Client: My target is dynein axonemal heavy chain 2-like from Mercenaria mercenaria, possibly just one domain of it: MEGSGKPVEHDRRMSIISQASMAVSQLPKGNLQEIKSYAKPPEAVKEVLSAAMLLLGHQESEVNWKMVQKCLAKLGEESLQQRVADMDLEKIPQKNIEKAKAILSKYDEDKIAKVSLAVKAIYVWVDAVTEY

My starting design is a minibinder of 93 residues: SRPPLTEEQRREIRELAERVVELAKTNTAKARKLIEQLEAYLKEDPEFIADGELLRTLFEQGNYTNLRRFLIIMGNQFPKGFAPFVREALAAQ

The two are predicted to dock like this:
Amino acid sequence: MEGSGKPVEHDRRMSIISQASMAVSQLPKGNLQEIKSYAKPPEAVKEVLSAAMLLLGHQESEVNWKMVQKCLAKLGEESLQQRVADMDLEKIPQKNIEKAKAILSKYDEDKIAKVSLAVKAIYVWVDAVTEY
Amino acid sequence: SRPPLTEEQRREIRELAERVVELAKTNTAKARKLIEQLEAYLKEDPEFIADGELLRTLFEQGNYTNLRRFLIIMGNQFPKGFAPFVREALAAQ
């Protein structure tokens, strides 16, 4: 680590993002399966996942619950976990960042955690990336 | 902020991660020495002590899928520190 251990605001932000990314990338498949099983998800779940899709590069017009369910079903290199691990933060369209941030501003991490710890991990990741 | 990684840099980082995982699968003793070097490197910075512990845990559990993801995330986030360190540590094996 070239940072010598002394935090600068930018280096600390990257540490927060890397830890949030690791938390999502390590989500058990069963936790994602549980989210995918909602036919009519709580609005907070739907919106947090929609914000995540925007950060993954999807256009707002593509994003709906069926599309999210298809994303959560994918395995291997197309899995949510792998796509988060492979993400280049500098290539996310700014308009997607702004929309994802606006979505998350309606929700509070503690309330999300009461619905699903897996969704909470995704919330934390979206929050970390949109504040980069 | 910093410039985006080139596709060549991203390809190299994925390759480094795959080489560490392949070493872990084929020569556990050499891999353990490499992982201990990476762990020690991370733990020199208090911000990354937990990351160093995670790296060791993933290796010891044989969780190679998440070990690869860890290395990709850290390499992409710290391309001037962590990624070159992994490259040099692999070369020394």
């Amino acid at each position: 680590m070239e940072g010598s251990g002394k935090p600068v605001e930018h280096d600390r932000r990257m540490s927060i993002i890397s830890q949030a990314s690791m938390a999502v990338s390590q989500l058990p498949k069963g936790n994602l399966q549980e989210i995918k099983s909602y036919a009519k998800p709580p609005e907070a779940v739907k919106e947090v996942l929609s914000a995540a899709m925007l950060l993954l590069g999807h256009q707002e017009s593509e994003v709906n619950w069926k599309m999210v369910q298809k994303c959560l079903a994918k395995l291997g290199e197309e899995s949510l976990q792998q796509r988060v691990a492979d993400m280049d933060l500098e290539k996310i369209p700014q308009k997607n960042i702004e929309k994802a941030k606006a979505i998350l501003s309606k929700y509070d991490e503690d309330k999300i955690a009461k619905v699903s710890l897996a969704v909470k991990a995704i919330y934390v990741w979206v929050d970390a990336v949109t504040e980069y | 902020s910093r410039p985006p990684l080139t596709e060549e840099q991203r390809r190299e980082i994925r390759e480094l991660a795959e080489r560490v995982v392949e070493l872990a699968k084929t020569n556990t003793a050499k891999a353990r020495k490499l992982i201990e070097q990476l762990e020690a490197y991370l733990k020199e910075d208090p911000e990354f002590i937990a990351d160093g512990e995670l790296l060791r845990t993933l290796f010891e559990q044989g969780n190679y899928t998440n070990l690869r993801r860890f290395l990709i995330i850290m390499g992409n986030q710290f391309p001037k520190g962590f990624a070159p360190f992994v490259r040099e540590a692999l070369a020394a094996q």

How does it sit on the target?

Consultant: Mainly through its fourth helix. Binder F70 and I73 lie against target M22, with I73 also reaching S18, S21 and A85. Binder R69 hydrogen-bonds to target Q82 and the S25 backbone, binder R68 forms a salt bridge with target E77, and binder Q77 and F78 meet target M14. At the edges, binder Y41, L42 and F48 gather around target M1, while binder P4 rests on target E90 and K91. All structures and effects here come from comparing computed models, and none is measured.

Client: With that as the template, is binding to the target diminished in the R69H mutant?

Consultant: Yes, predicted binding is greatly diminished. Like arginine, histidine at this helix 4 position lies against target S25, Q81 and A85, and hydrogen-bonds to Q82 and the S25 backbone. It is shorter, stiffer and mostly uncharged, but the contacts themselves don't explain the drop.

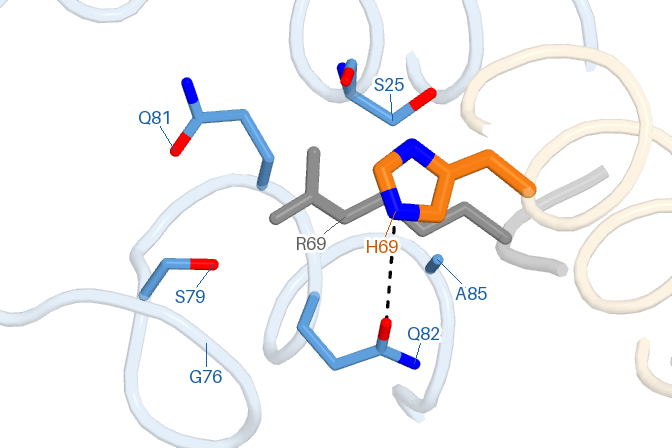
Binder mutation R69H, with the old side chain in gray, the new one in orange, and target residues including S25, Q81, Q82 and A85 in blue. Each close-up shows one of several predicted models, with close polar atoms joined by dashes; the description keeps to bonds found in a majority of the models.

Client: I'd welcome your opinion on whether Y41M pushes affinity up or down.

Consultant: Neither direction, the prediction suggests. In helix 2, the tyrosine touches target M1 and hydrogen-bonds to its backbone. Methionine has no hydroxyl and settles against target P7 and V8 instead. Binder F48 and F78 also leave target M1, while binder R2 gains a salt bridge with target D88. The exchanges may balance, and the template keeps Y41.

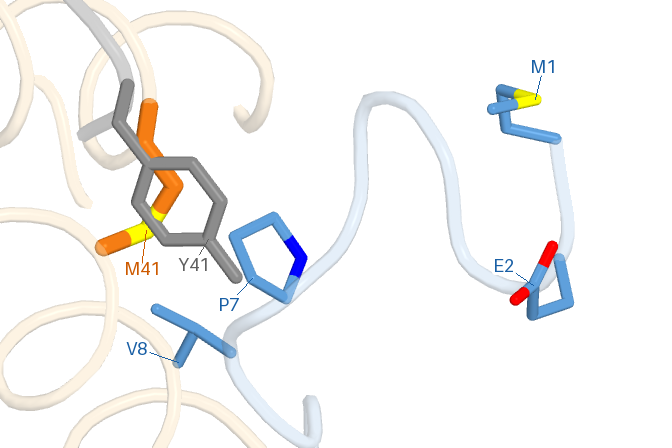
Binder mutation Y41M beside target M1, E2, P7 and V8.

Client: Does the Q77N mutant still hold onto the target as well as before?

Consultant: Yes, and it is predicted to hold far better. The glutamine in helix 4 simply rests on target M14 and S18. Asparagine, one methylene shorter, keeps the M14 contact and hydrogen-bonds to S18, so its amide seems better placed for that serine. Binder R10 and Y41 also gain hydrogen bonds to the target backbone at M87 and P7, respectively, and R10 no longer sits near the like charge of target K91. This mutant becomes the template.

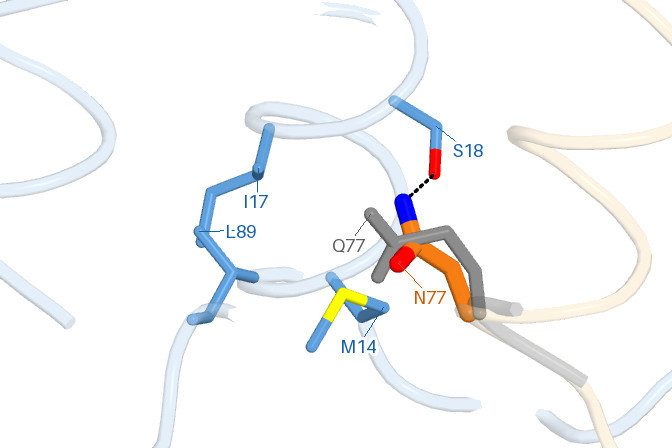
Binder mutation Q77N with target M14, I17, S18 and L89.

Client: Would you expect N66Q to destabilise the complex?

Consultant: Yes, I'd expect it to be less stable. The asparagine in helix 4 lies against target Q26. Glutamine keeps that contact and reaches the target's S25 backbone with a hydrogen bond, but binder Y41 loses its hold on target P7 and V8. The new bond may not repay that loss, so N66 stays.

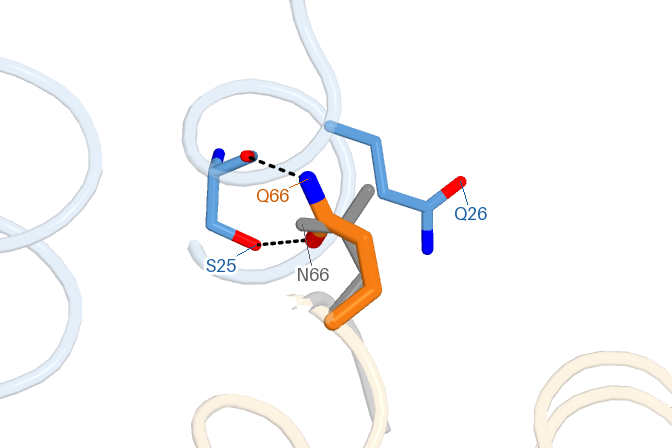
Binder mutation N66Q next to target S25 and Q26.

Client: Is binding diminished in the R87V mutant?

Consultant: Yes, sharply, according to the prediction. Binder R87, in helix 5, has no consistent contact with the target, yet with valine the binder can't be placed reliably at all. Valine branches near the backbone and suits helices poorly, so it might disturb the binder's own fold, though no contacts confirm that.

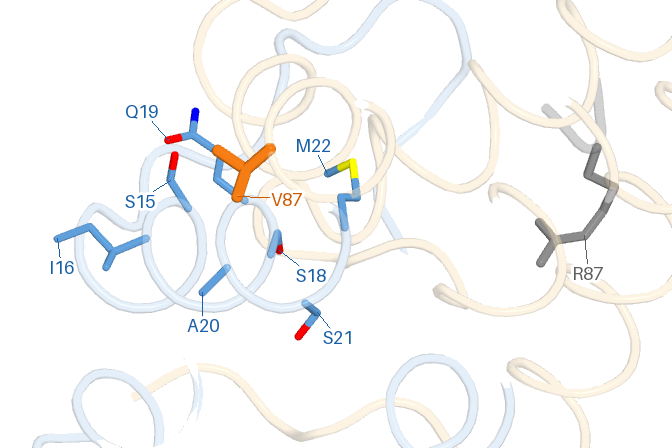
The R87V mutant laid onto the template's pose, with target residues including S15, S18, Q19 and M22.

Client: In your opinion, does E47D move affinity up or down?

Consultant: Neither, as modelled. The glutamate sits in a loop, touching target R12 and hydrogen-bonding to S15. The shorter aspartate keeps the charge, forming a salt bridge with target R12 and a hydrogen bond with target H10. That looks like an even trade of polar contacts, and the template is unchanged.

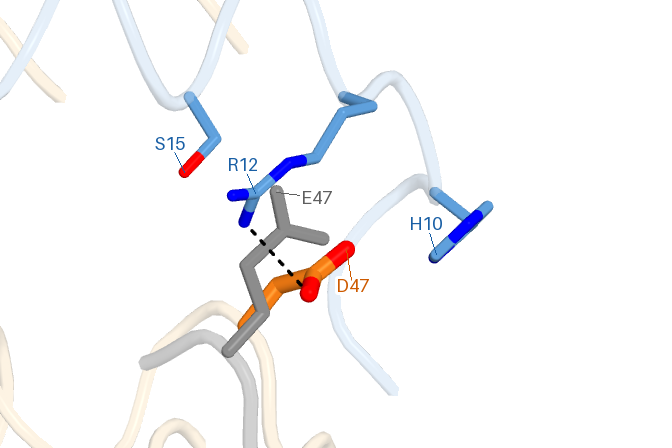
Binder mutation E47D near target H10, R12 and S15.

Client: Does the F78P mutant hold on as well as the template?

Consultant: No, it is predicted to hold far less well. The phenylalanine, in the loop after helix 4, lies against target E9, M14 and S15, whereas proline finds no lasting contact. The binder shifts, and its R10 loses target M87 and D88. Removing the ring and constraining the backbone could both contribute.

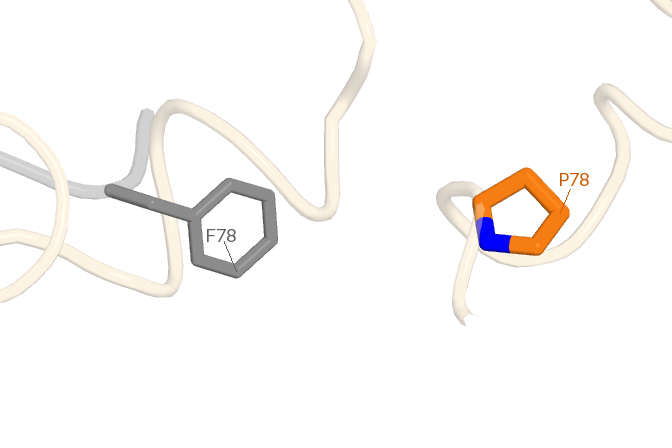
Binder mutation F78P, with the old binder laid onto the new pose and no target residue close enough to draw.

Client: Would you expect R69L to destabilise the complex?

Consultant: Yes, the modelled complex is greatly destabilised. Leucine still touches target S25, Q81 and Q82, but it leaves A85 and cannot make arginine's hydrogen bonds to Q82 and the S25 backbone. Binder I72 and N76 pick up target A85, while binder R10 loses its bonds to target M87 and D88. A branched hydrocarbon may be a poor match for this largely polar patch.

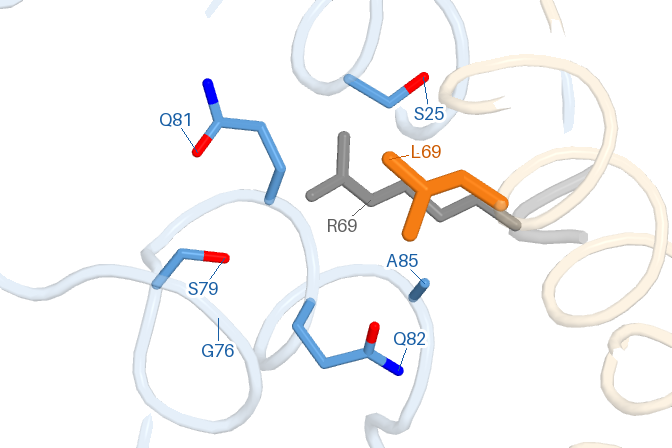
Binder mutation R69L among target S25, Q81, Q82 and A85.

Client: Does E47A diminish binding?

Consultant: No, predicted binding is essentially undiminished. Alanine gives up the glutamate's contact with target R12 and its hydrogen bond to S15, and only grazes S15 and Q19. Binder D51 meanwhile settles against target Q19. The acid at position 47 appears dispensable, but without a gain the template keeps it.

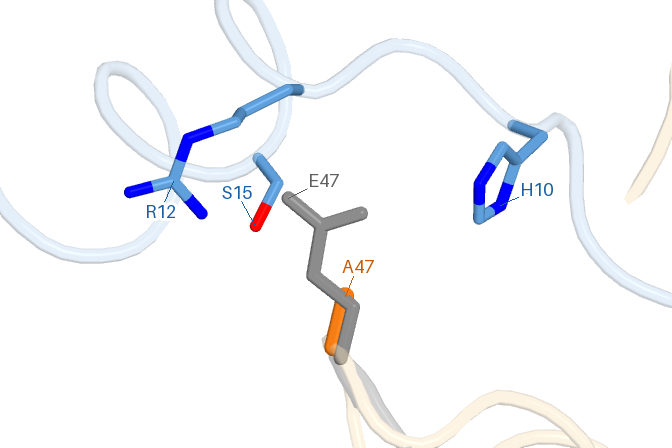
Binder mutation E47A with target H10, R12 and S15.

Client: Which way do you think I72Y pushes affinity?

Consultant: Down, and a long way, in the prediction. The isoleucine in helix 4 only brushes target Q82, A85 and D86, while tyrosine presses against Q82 and D86. Binder R10 trades target M87 and D88 for a salt bridge with D86, ending up near the positive charge of target K91. The larger ring may cost more through that rearrangement than it earns by contact.

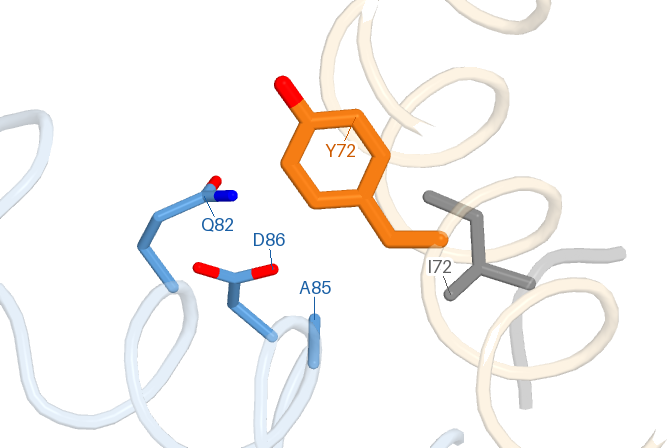
Binder mutation I72Y facing target Q82, A85 and D86.

Client: Does the E47Y mutant keep its hold on the target?

Consultant: Yes, about as well as before, as computed. Where glutamate meets target R12 and S15, tyrosine lies against H10 and R12, and its backbone hydrogen-bonds to target Q19. Binder Y41 and F48 lose touch with target V8. This loop position seems to accommodate very different side chains, and the template stays as it is.

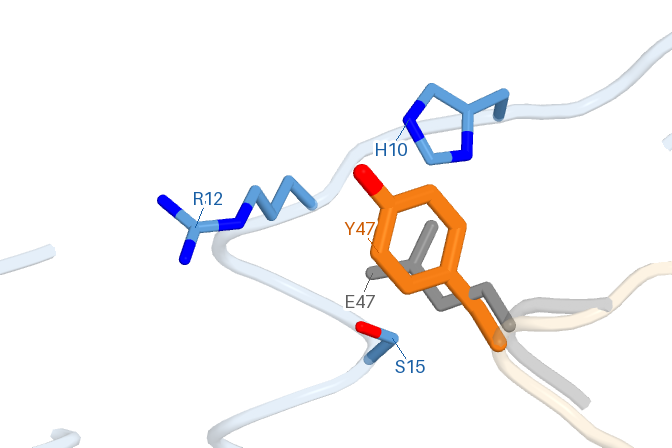
Binder mutation E47Y beside target H10, R12 and S15.

Client: Should I expect R69S to destabilise the complex?

Consultant: No, predicted stability stays about the same. Serine keeps the hydrogen bond to target Q82 but gives up S25, Q81 and A85, and binder L54 leaves target M22. So arginine's charge and reach appear not to be essential. Perhaps a small or flexible polar side chain fits where histidine and leucine sit awkwardly. The Q82 bond can't be the whole explanation, since histidine makes it too. R69 remains in the template.

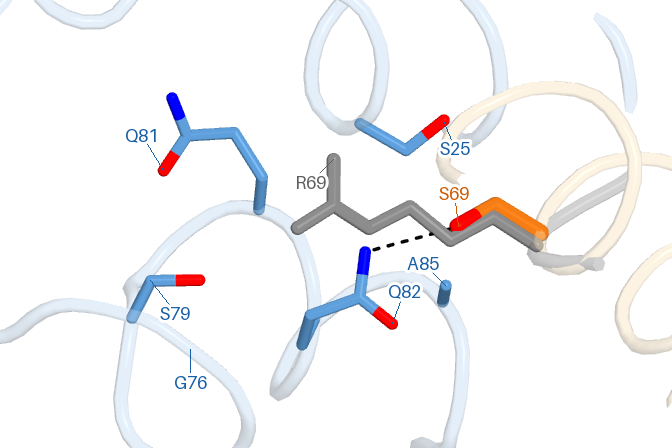
Binder mutation R69S with target S25, Q81, Q82 and A85.

Client: Is binding diminished in the F78H mutant?

Consultant: Yes, it is predicted to be diminished. Histidine keeps a ring but doesn't sustain phenylalanine's contacts with target E9, M14 and S15. Binder Y41 also loses target P7 and V8, although hydrogen bonds appear elsewhere. A smaller, more polar ring is probably a poorer partner for the methionine.

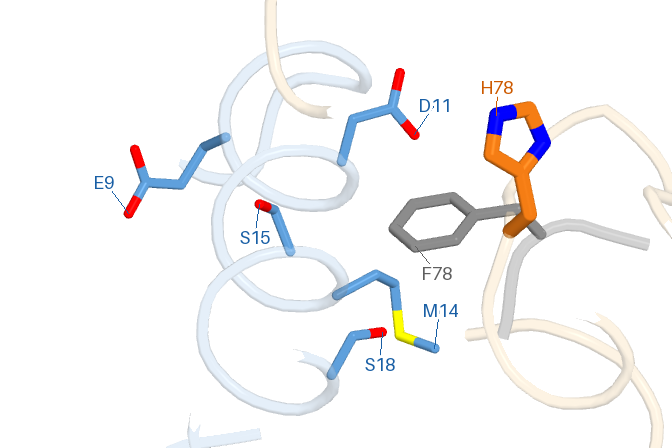
Binder mutation F78H near target E9, M14 and S15.

Client: I'd welcome your view on whether Y41Q raises or lowers affinity.

Consultant: Neither, it seems from the prediction. In the current template, the tyrosine spans target K6, P7 and V8 and hydrogen-bonds to the P7 backbone. Glutamine only touches P7. New contacts may compensate: binder L58 meets target Q26, binder F78 meets target V8, and the backbones of binder F82 and target P7 form a hydrogen bond. The mutation isn't carried forward.

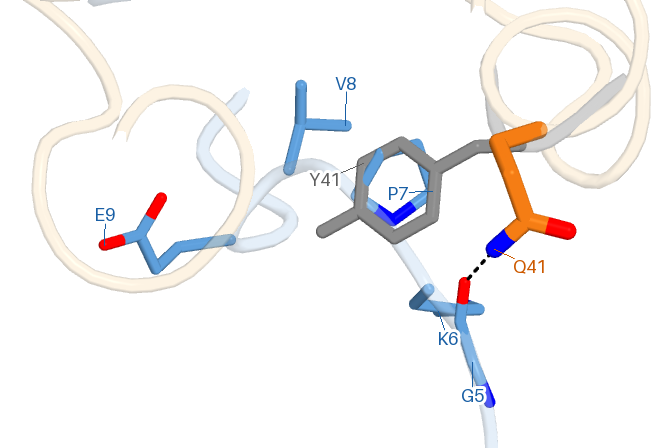
Binder mutation Y41Q alongside target K6, P7 and V8.

Client: Does the M74K mutant still hold on as well?

Consultant: No, its predicted hold is much weaker. The methionine in helix 4 sits just within reach of target S18 and M22. Lysine adds a hydrogen bond to S18, but those from binder E47 to target S15 and from binder R68 to target Q82 disappear. A likely cost is bringing a charge, which prefers water, close to the hydrophobic contacts around target M22.

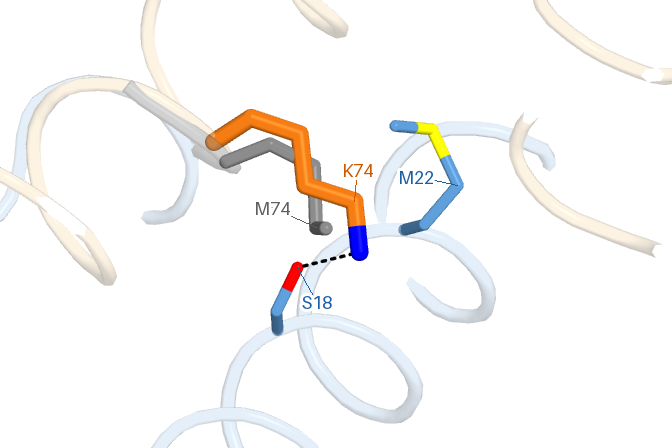
Binder mutation M74K with target S18 and M22.

Client: Would you expect F78Y to make the complex less stable?

Consultant: Yes, the modelled complex is destabilised. Tyrosine stays on target M14 and hydrogen-bonds to the S15 backbone, but lacks phenylalanine's contact with E9. The binder changes position, and its Y41 comes away from target P7 and V8. Even one added hydroxyl seems hard to accommodate here.

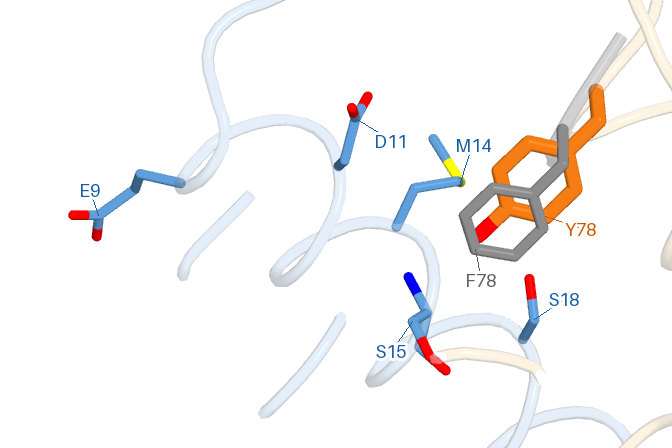
Binder mutation F78Y beside target E9, M14 and S15.

Client: Is binding diminished with P79H?

Consultant: Yes, predicted binding falls steeply. This loop proline only skims target E9, and histidine finds no regular partner. The binder shifts, its F78 reaching target I17 and its Y41 losing target P7 and V8. Since proline touches so little, its value may lie in holding the loop's shape.

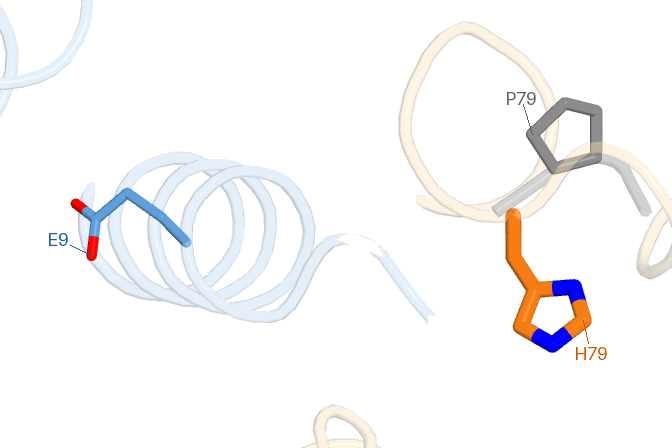
Binder mutation P79H near target E9.

Client: What is your opinion of D51L: does affinity go up or down?

Consultant: Up, in the prediction. The aspartate in helix 3 hardly reaches target Q19 and M22, whereas leucine nestles against S15, S18 and Q19. Polar residues have carbon surfaces too, and leucine can probably cover them without the cost of burying a charge. Binder R2 gains a salt bridge with target E90 and binder P4 meets target K91, although binder R10 loses its bond to target M87. This mutant becomes the template.

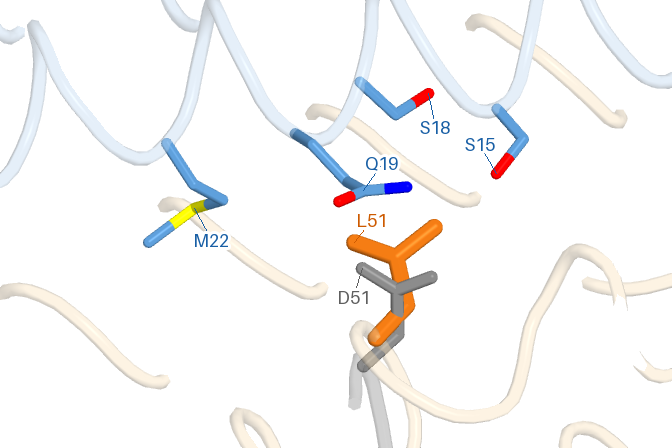
Binder mutation D51L with target S15, S18, Q19 and M22.

Client: Which design comes out best overall?

Consultant: The one carrying Q77N and D51L. It is predicted to bind far better than the starting design, and its interface is modelled with confidence. Its sequence is: SRPPLTEEQRREIRELAERVVELAKTNTAKARKLIEQLEAYLKEDPEFIALGELLRTLFEQGNYTNLRRFLIIMGNNFPKGFAPFVREALAAQ

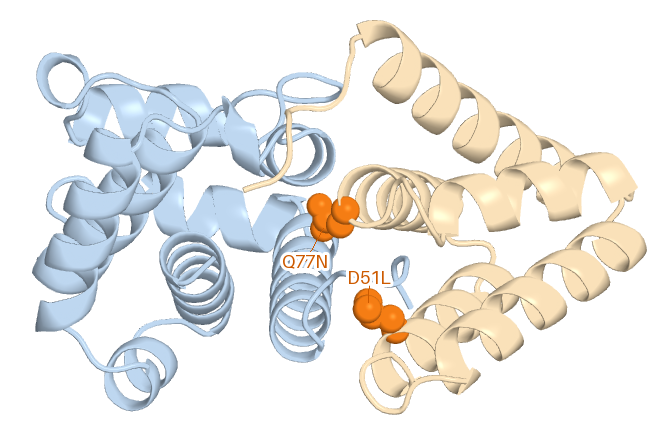
The whole final complex, with the target in pale blue, the binder in pale orange, and binder L51 and N77 as orange spheres.

Client: So what does this target want from a binder?

Consultant: The predictions favor close, largely hydrophobic cover of the target helix from M14 to Q26. Binder L54, F70 and I73 surround target M22, although no mutant tests them. The gains come from a short amide at binder position 77, bonding to target S18, and a leucine at 51, covering target S15, S18 and Q19. Binder position 78 prefers phenylalanine against target M14 over histidine, tyrosine or proline. Position 69 accepts arginine or serine facing target Q82, but not histidine or leucine. Positions 41 and 47 tolerate every replacement tried, without benefit.

On the binder, the predictions argue against lysine at 74, a bulky ring at 72 and a longer amide at 66, even though each adds a contact. They also favor keeping P79 and R87, which have little or no contact with the target but may preserve the shape that the binder presents to it.